Designing a minibinder against the antitoxin HicB

A lone tryptophan sits on a helix of the target, the bacterial antitoxin HicB, among small and aliphatic side chains. A beta strand, several glutamates and a loop arginine lie nearby.

Target sequence: MSKSETLLAKVKNNPYYPIKVFYSEEDKGFIAVISDLPGCSAFGETEEEALREVKIAQELWIKTARKERRKIPRPSSENMYSGKILARTPKSLHKALMEKAKQEGVSLNQLVVYILSSGLEKRTNPIKP

Starting binder, 69 residues: MKIEVPNPDLVRARLDGDYLFVEDRRTGRVFRVFLNPEELEAMGIPFVFAYRGVQVRYSNGRVTVEVVD

The two are predicted to dock like this:
Amino acid sequence: MSKSETLLAKVKNNPYYPIKVFYSEEDKGFIAVISDLPGCSAFGETEEEALREVKIAQELWIKTARKERRKIPRPSSENMYSGKILARTPKSLHKALMEKAKQEGVSLNQLVVYILSSGLEKRTNPIKP
Amino acid sequence: MKIEVPNPDLVRARLDGDYLFVEDRRTGRVFRVFLNPEELEAMGIPFVFAYRGVQVRYSNGRVTVEVVD
Repeated sequence: MSKSETLLAKVKNNPYYPIKVFYSEEDKGFIAVISDLPGCSAFGETEEEALREVKIAQELWIKTARKERRKIPRPSSENMYSGKILARTPKSLHKALMEKAKQEGVSLNQLVVYILSSGLEKRTNPIKP
Repeated sequence: MKIEVPNPDLVRARLDGDYLFVEDRRTGRVFRVFLNPEELEAMGIPFVFAYRGVQVRYSNGRVTVEVVD
């Protein structure tokens, strides 16, 4: 394979997924998460370590998804802010959200957006360690 | 949910509530991983966590905890 073909193959085979890294006081270290790949995370005692570990987790996540014949999500970095959020919720919370949306005469999506917006406004300080 | 530990000499794991507690026997380090087993089974999506050569994977009703390099 020529040098330019090898570089192109490397770029094509390694999609860029945005990574979020944050400190967890409970775990006394840094957690790295790939939100576009639900359930894909890693831990490190430093930010750099967490970033290295999450790339290992990414490869395993994709390998597992392929083995199970699951669709692999495209990176959200292709759309800076898509407005789409995927969240895992308990069944009881999902039911409560649906029931409350019905009571208020709004869609589930409208209720969720309202609650998230209100929650952001009530937070006057970032989460402290 | 079934927890598999292919090499228990290298790592141990136990589930306590929504957390999997993992002991890396190579170092004595203990850490926890949030799993929420009911949600994992209901959502049917893969779960992968990695830390210092220890990998936690969930797929098809099984959690595997192993040391890899």

All structures and effects on binding described here came from computation, and none was measured experimentally. Each design was made from the best sequence up to that point, called the parent sequence, and compared with it. Mutations always refer to the binder.

1. R32P, in the binder's fourth strand, was predicted to be harmful. Neither this design nor the starting binder could be placed reliably on the target, so contacts offered no explanation. Proline lacks a backbone amide hydrogen and may have disturbed the binder's own sheet.

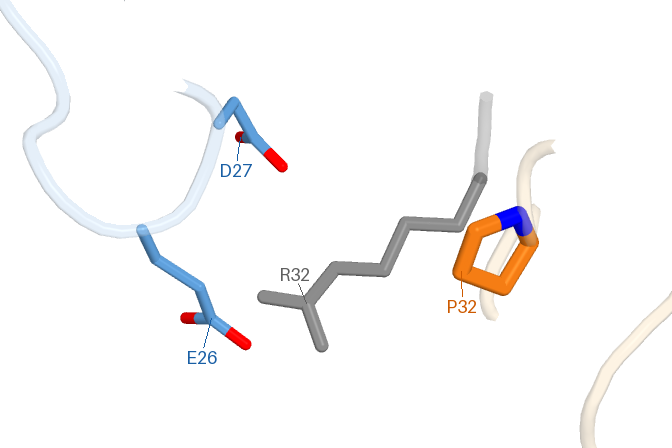
R32P near target E26 and D27, with the old side chain in gray, the new one in orange and target residues in blue. Dashes in these pictures mark polar contacts in a single prediction; the discussion ignores those that don't recur across predictions.

2. E39M/V48K/S59T reduced predicted binding. The mutations removed a charge from the binder's first helix, added one to its fifth strand and put a branched side chain in its sixth. The binding mode remained uncertain, so the loss could not be traced to any contact.

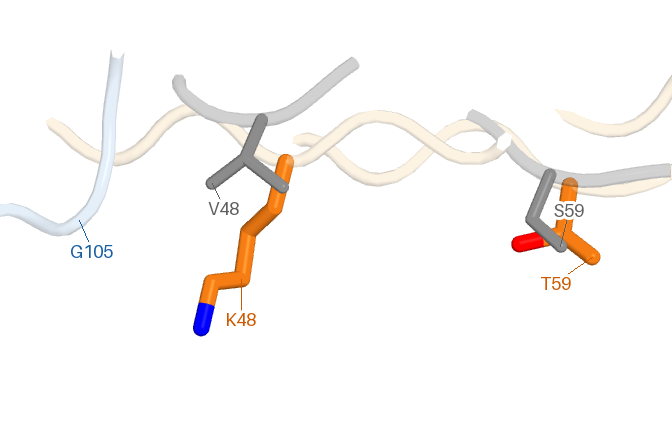
V48K and S59T near target G105, with the old binder laid onto the new pose.

3. P46I/Q55H was expected to enhance affinity greatly, and the design became the parent sequence. The binder now had a well-defined position. Its loop residue I46 nestled against target W61, T64, A65 and R70 and made a backbone hydrogen bond to W61, while H55, in the sixth strand, rested on target L60. Isoleucine plausibly suited this largely nonpolar patch and freed the backbone from the proline ring, although neither mutation was tested alone.

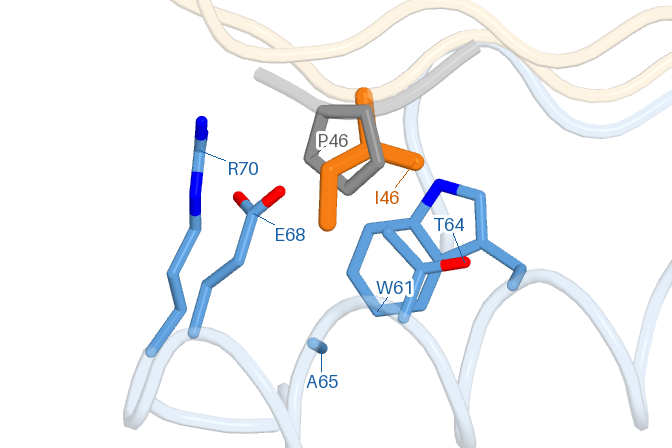
P46I beside target W61, T64, A65, E68 and R70.

4. I45L/F49I was predicted to be damaging. In the binder's loop, I45 had grazed target R70, whereas L45 leaned on target P38. In the fifth strand, F49 had covered target A42 and F43, but I49 only brushed target S41. Losing a broad aromatic contact with the target's strand was a possible cause.

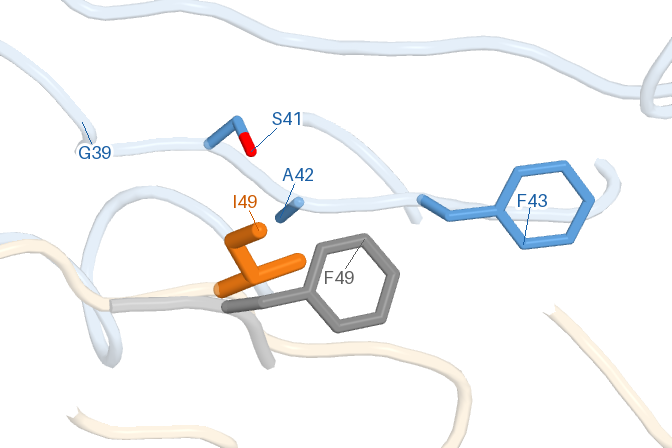
F49I opposite target G39, S41, A42 and F43.

5. With I45L alone, predicted binding was improved, and the mutation was kept. The contacts did not explain the gain: leucine skimmed target R70 just as isoleucine had, and binder I46 lost its backbone hydrogen bond to target W61. The result did point to F49I as the harmful part of design 4.

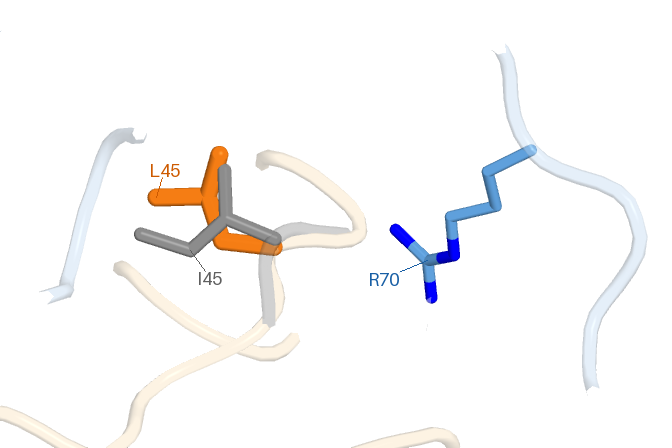
I45L next to target R70.

6. G44N/A50V was predicted to be advantageous, and both mutations were carried forward. Binder N44 kept the backbone hydrogen bond that glycine had made to target R70 and added further hydrogen bonding to that residue. Binder V50 preserved the backbone pairing with target S41 and F43, and extended its packing from target A57 to E53 and I56. Either addition might have outweighed the loss of a salt bridge between binder R32 and target D27.

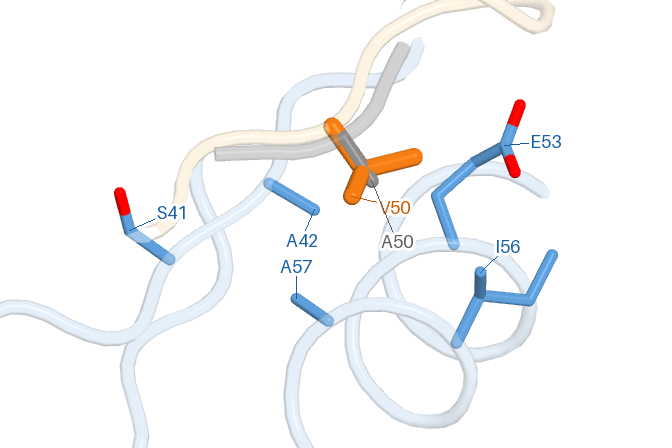
A50V among target S41, A42, E53, I56 and A57.

7. L10R left predicted binding unchanged and was not adopted. Neither leucine nor arginine at this binder loop position made lasting contact with the target, which probably explained why so different a side chain mattered so little.

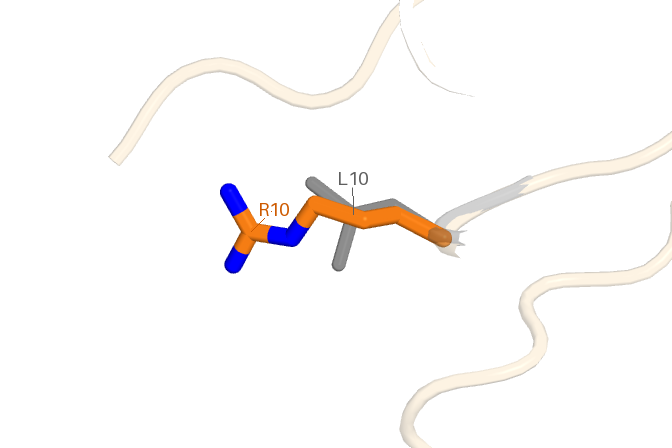
L10R, with no target residue close enough to be drawn.

8. L10R/R57V/V63L was expected to help, and the design became the parent sequence. Binder positions 10 and 63 stayed out of steady contact with the target. In the sixth strand, R57 had lain against target L60 and T64, which the shorter valine scarcely reached, while binder R32 gained contact with target E26. These shifts gave no clear explanation. Valine's preference for strands, or the leucine in the seventh strand, may have benefited the binder's fold.

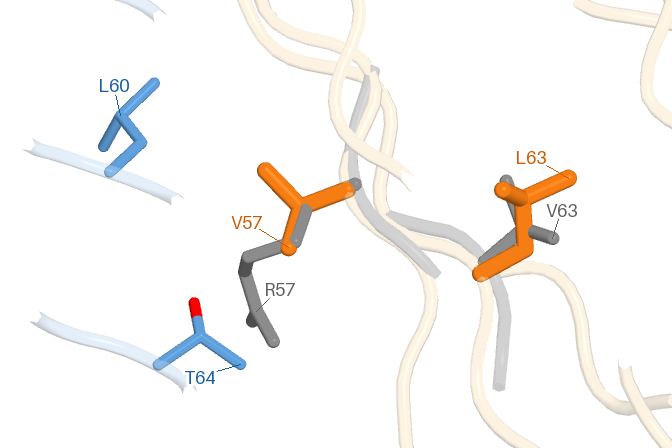
R57V and V63L, shown with target L60 and T64.

9. N44V/I46V was predicted to be severely damaging. Binder N44 had hydrogen bonded to target R70, but V44 made no stable target contact. Binder V46 still met target W61, T64 and A65 but no longer reached R70, and binder N60 lost its hydrogen bonds to target E68 and R70. The combined loss of contacts around this arginine probably accounted for the large effect.

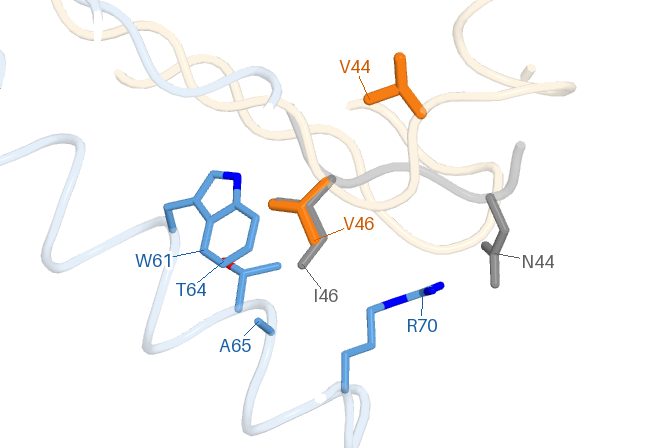
I46V and N44V near target W61, T64, A65 and R70.

10. N44E/H55W was expected to reduce affinity. Binder E44 retained only the backbone hydrogen bond to target R70, forming no salt bridge despite its opposite charge. Binder W55 spread beyond target L60 onto K3, L7 and I56, and binder V68 also met target K3. However, binder N60 lost its hydrogen bonds to target E68 and R70, and binder R32 no longer rested on target E26. The extra packing apparently did not repay these losses.

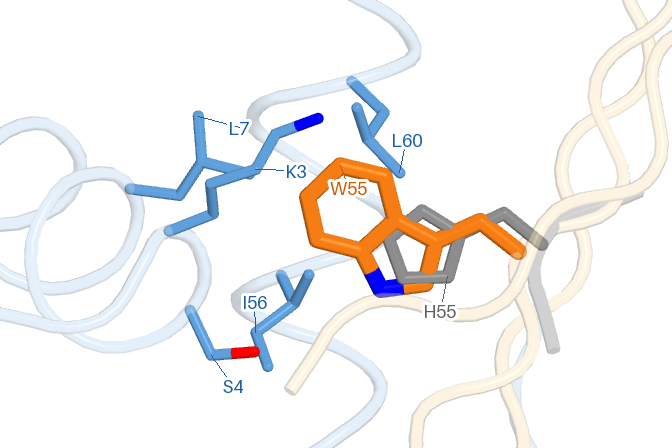
H55W with target K3, S4, L7, I56 and L60.

11. L45E/V57Y was expected to hurt. Binder E45 only brushed target R70, as leucine had. Binder Y57 sat more fully on target L60 but gave up valine's light contact with target T64. These small changes did not explain the result, though a charged loop residue or a bulkier strand residue could each have carried a cost.

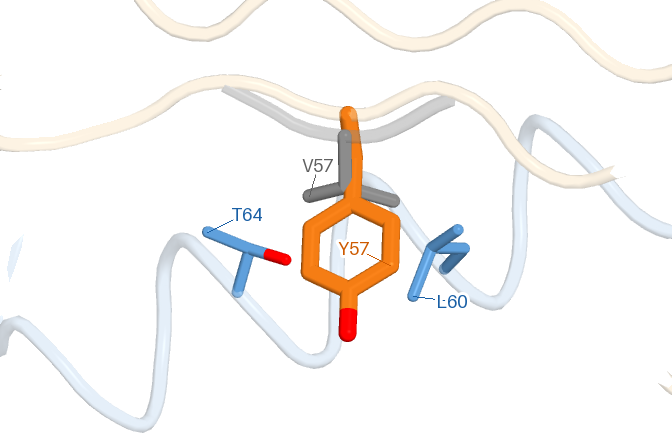
V57Y beside target L60 and T64.

12. V50A/H55R was predicted to be tolerated, and the parent sequence stood. Binder A50 kept the backbone pairing with target S41 and F43 and the packing against I56 and A57, losing only E53. Binder R55 lay on target L60 as histidine had, suggesting that the aliphatic part of arginine could serve the same purpose.

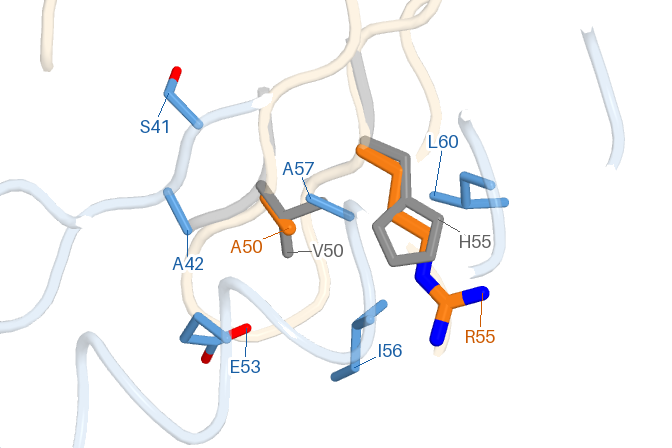
V50A and H55R with target S41, A42, E53, I56, A57 and L60.

13. R32K/I46V reduced predicted binding. Binder R32 had packed against target E26 and formed a salt bridge with it, whereas lysine held no lasting contact despite having the same charge. Binder V46 kept target W61, T64 and R70 but lost A65. As in design 9, valine seemed too small to cover the whole patch, but its effect could not be separated from that of the accompanying mutation.

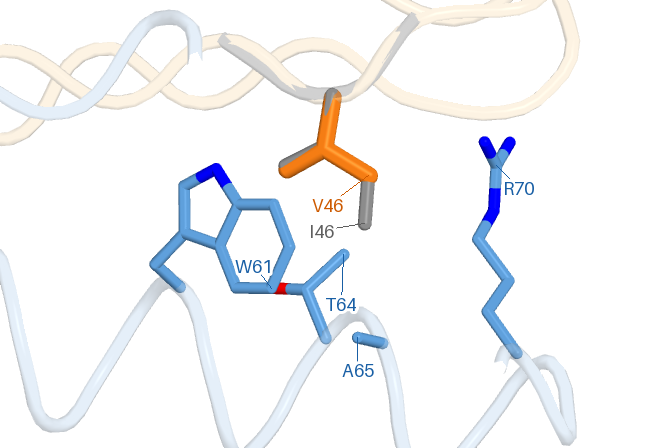
I46V against target W61, T64, A65 and R70.

14. V50A alone was predicted to be harmless, and it was not adopted. The backbone pairing with target S41 and F43 survived, packing against target E53 was lost, and binder Y51 gained contact with target G44. The backbone at position 50 thus seemed more important than the choice between these side chains, which suggested that G44N had supplied the gain in design 6.

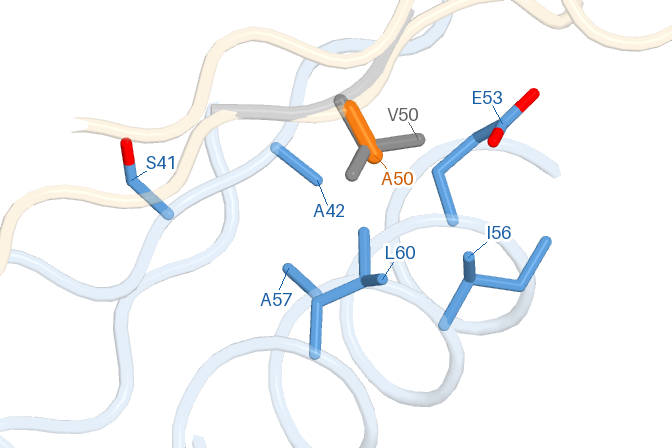
V50A among target S41, A42, E53, I56, A57 and L60.

15. With F49H/V54I, predicted binding was unchanged, so the parent sequence was retained. Binder H49 lost phenylalanine's contact with target F43, but stayed against S41 and A42 and added a hydrogen bond to S41. Binder position 54 had no steady target contact with either side chain. A flat polar ring could apparently replace F49 where the branched isoleucine of design 4 could not.

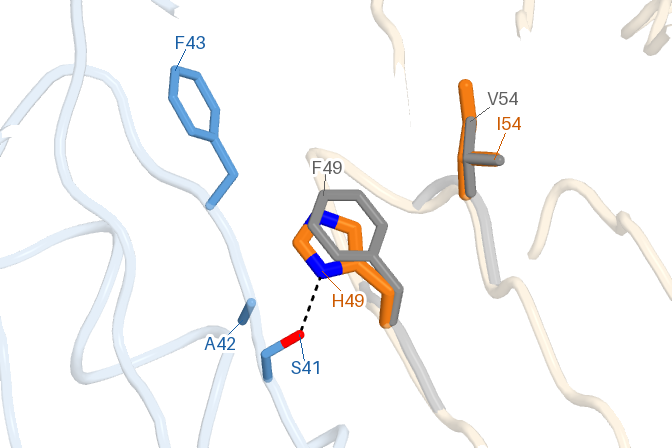
F49H and V54I, shown with target S41, A42 and F43.

16. I46L/R52E was predicted to be harmful. Binder L46 touched the same target residues as isoleucine. Binder loop residue R52 had formed salt bridges with target E45 and E49. Glutamate lost these and brought a negative charge close to E45, while keeping the backbone hydrogen bond to target E53. Repulsion was a likely cause, although a poorer fit of leucine could not be excluded.

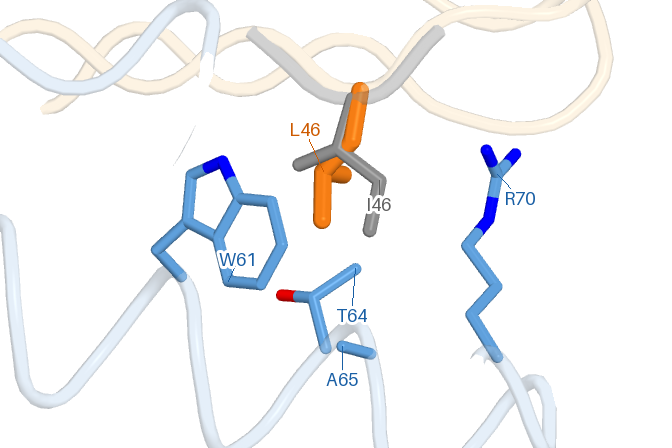
I46L against target W61, T64, A65 and R70.

17. Y51F/R52A was predicted to be tolerated and did not replace the parent sequence. Binder F51 stayed on target F43 without tyrosine's hydrogen bond to target E45. Binder A52 lost arginine's salt bridges and backbone hydrogen bond, and merely grazed target E53. Packing of binder R32 on target E26 and binder F47 on target G39 also disappeared. The salt bridges therefore looked dispensable, so design 16 had more likely suffered from repulsion or from I46L.

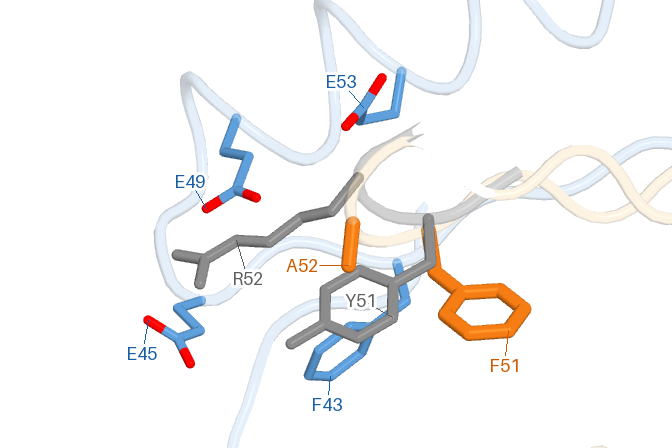
Y51F and R52A near target F43, E45, E49 and E53.

18. Y51F alone left predicted binding unchanged and was not kept. The ring remained on target F43, and the hydrogen bond to target E45 was lost. Binder F49 and N60 gained packing against target I31 and E68, respectively. Binder R32 and F47 lost the same packing as in design 17, and binder R52 lost its salt bridge to target E49. The tyrosine hydroxyl appeared to contribute little overall.

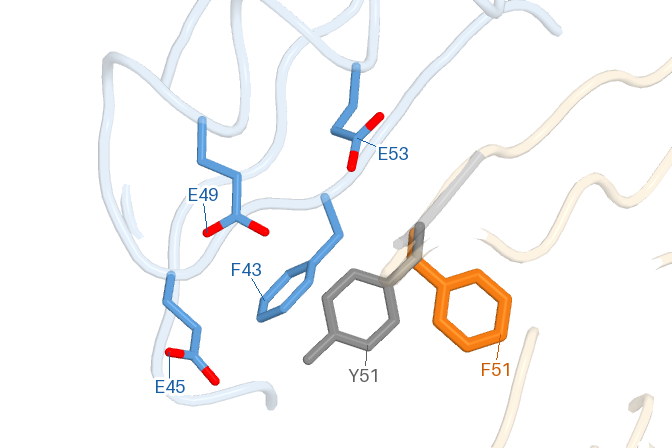
Y51F near target F43, E45, E49 and E53.

The best design overall was design 8, which carried L10R/G44N/I45L/P46I/A50V/Q55H/R57V/V63L. Its interface was modelled with confidence, and its predicted binding was greatly improved over the start.

Final sequence: MKIEVPNPDRVRARLDGDYLFVEDRRTGRVFRVFLNPEELEAMNLIFVFVYRGVHVVYSNGRLTVEVVD

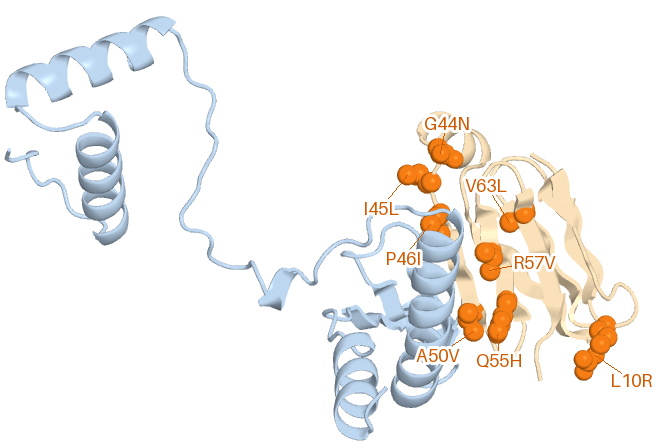
The final complex, with the target in pale blue, the binder in pale orange and side chains that differ from the start as orange spheres.

The predictions favored a binder that extended the target's sheet, with the backbones of binder V48 and V50 pairing with target G39, S41 and F43. Their nonpolar side chains faced the target's helix, and either alanine or valine served at position 50. Flat rings suited the alternating binder positions: phenylalanine or histidine at 49, and tyrosine or phenylalanine at 51.

Around target W61, the predictions favored isoleucine at binder position 46 and leucine at 45, with binder N44, S59 and N60 supplying hydrogen bonds in the region of target E68 and R70. Histidine or arginine at binder position 55 covered target L60, and binder R32 paired with target E26. Salt bridges from binder position 52 appeared optional.

The predictions most strongly disfavored the design that lost its hold on target R70. Other binder choices to treat with caution were valine or glutamate at 44, glutamate at 45 or 52, valine or leucine at 46, lysine at 32 or 48, isoleucine at 49, and large aromatics at 55 or 57, though each was tested only alongside other mutations. Proline at binder strand position 32 was predicted to be harmful on its own.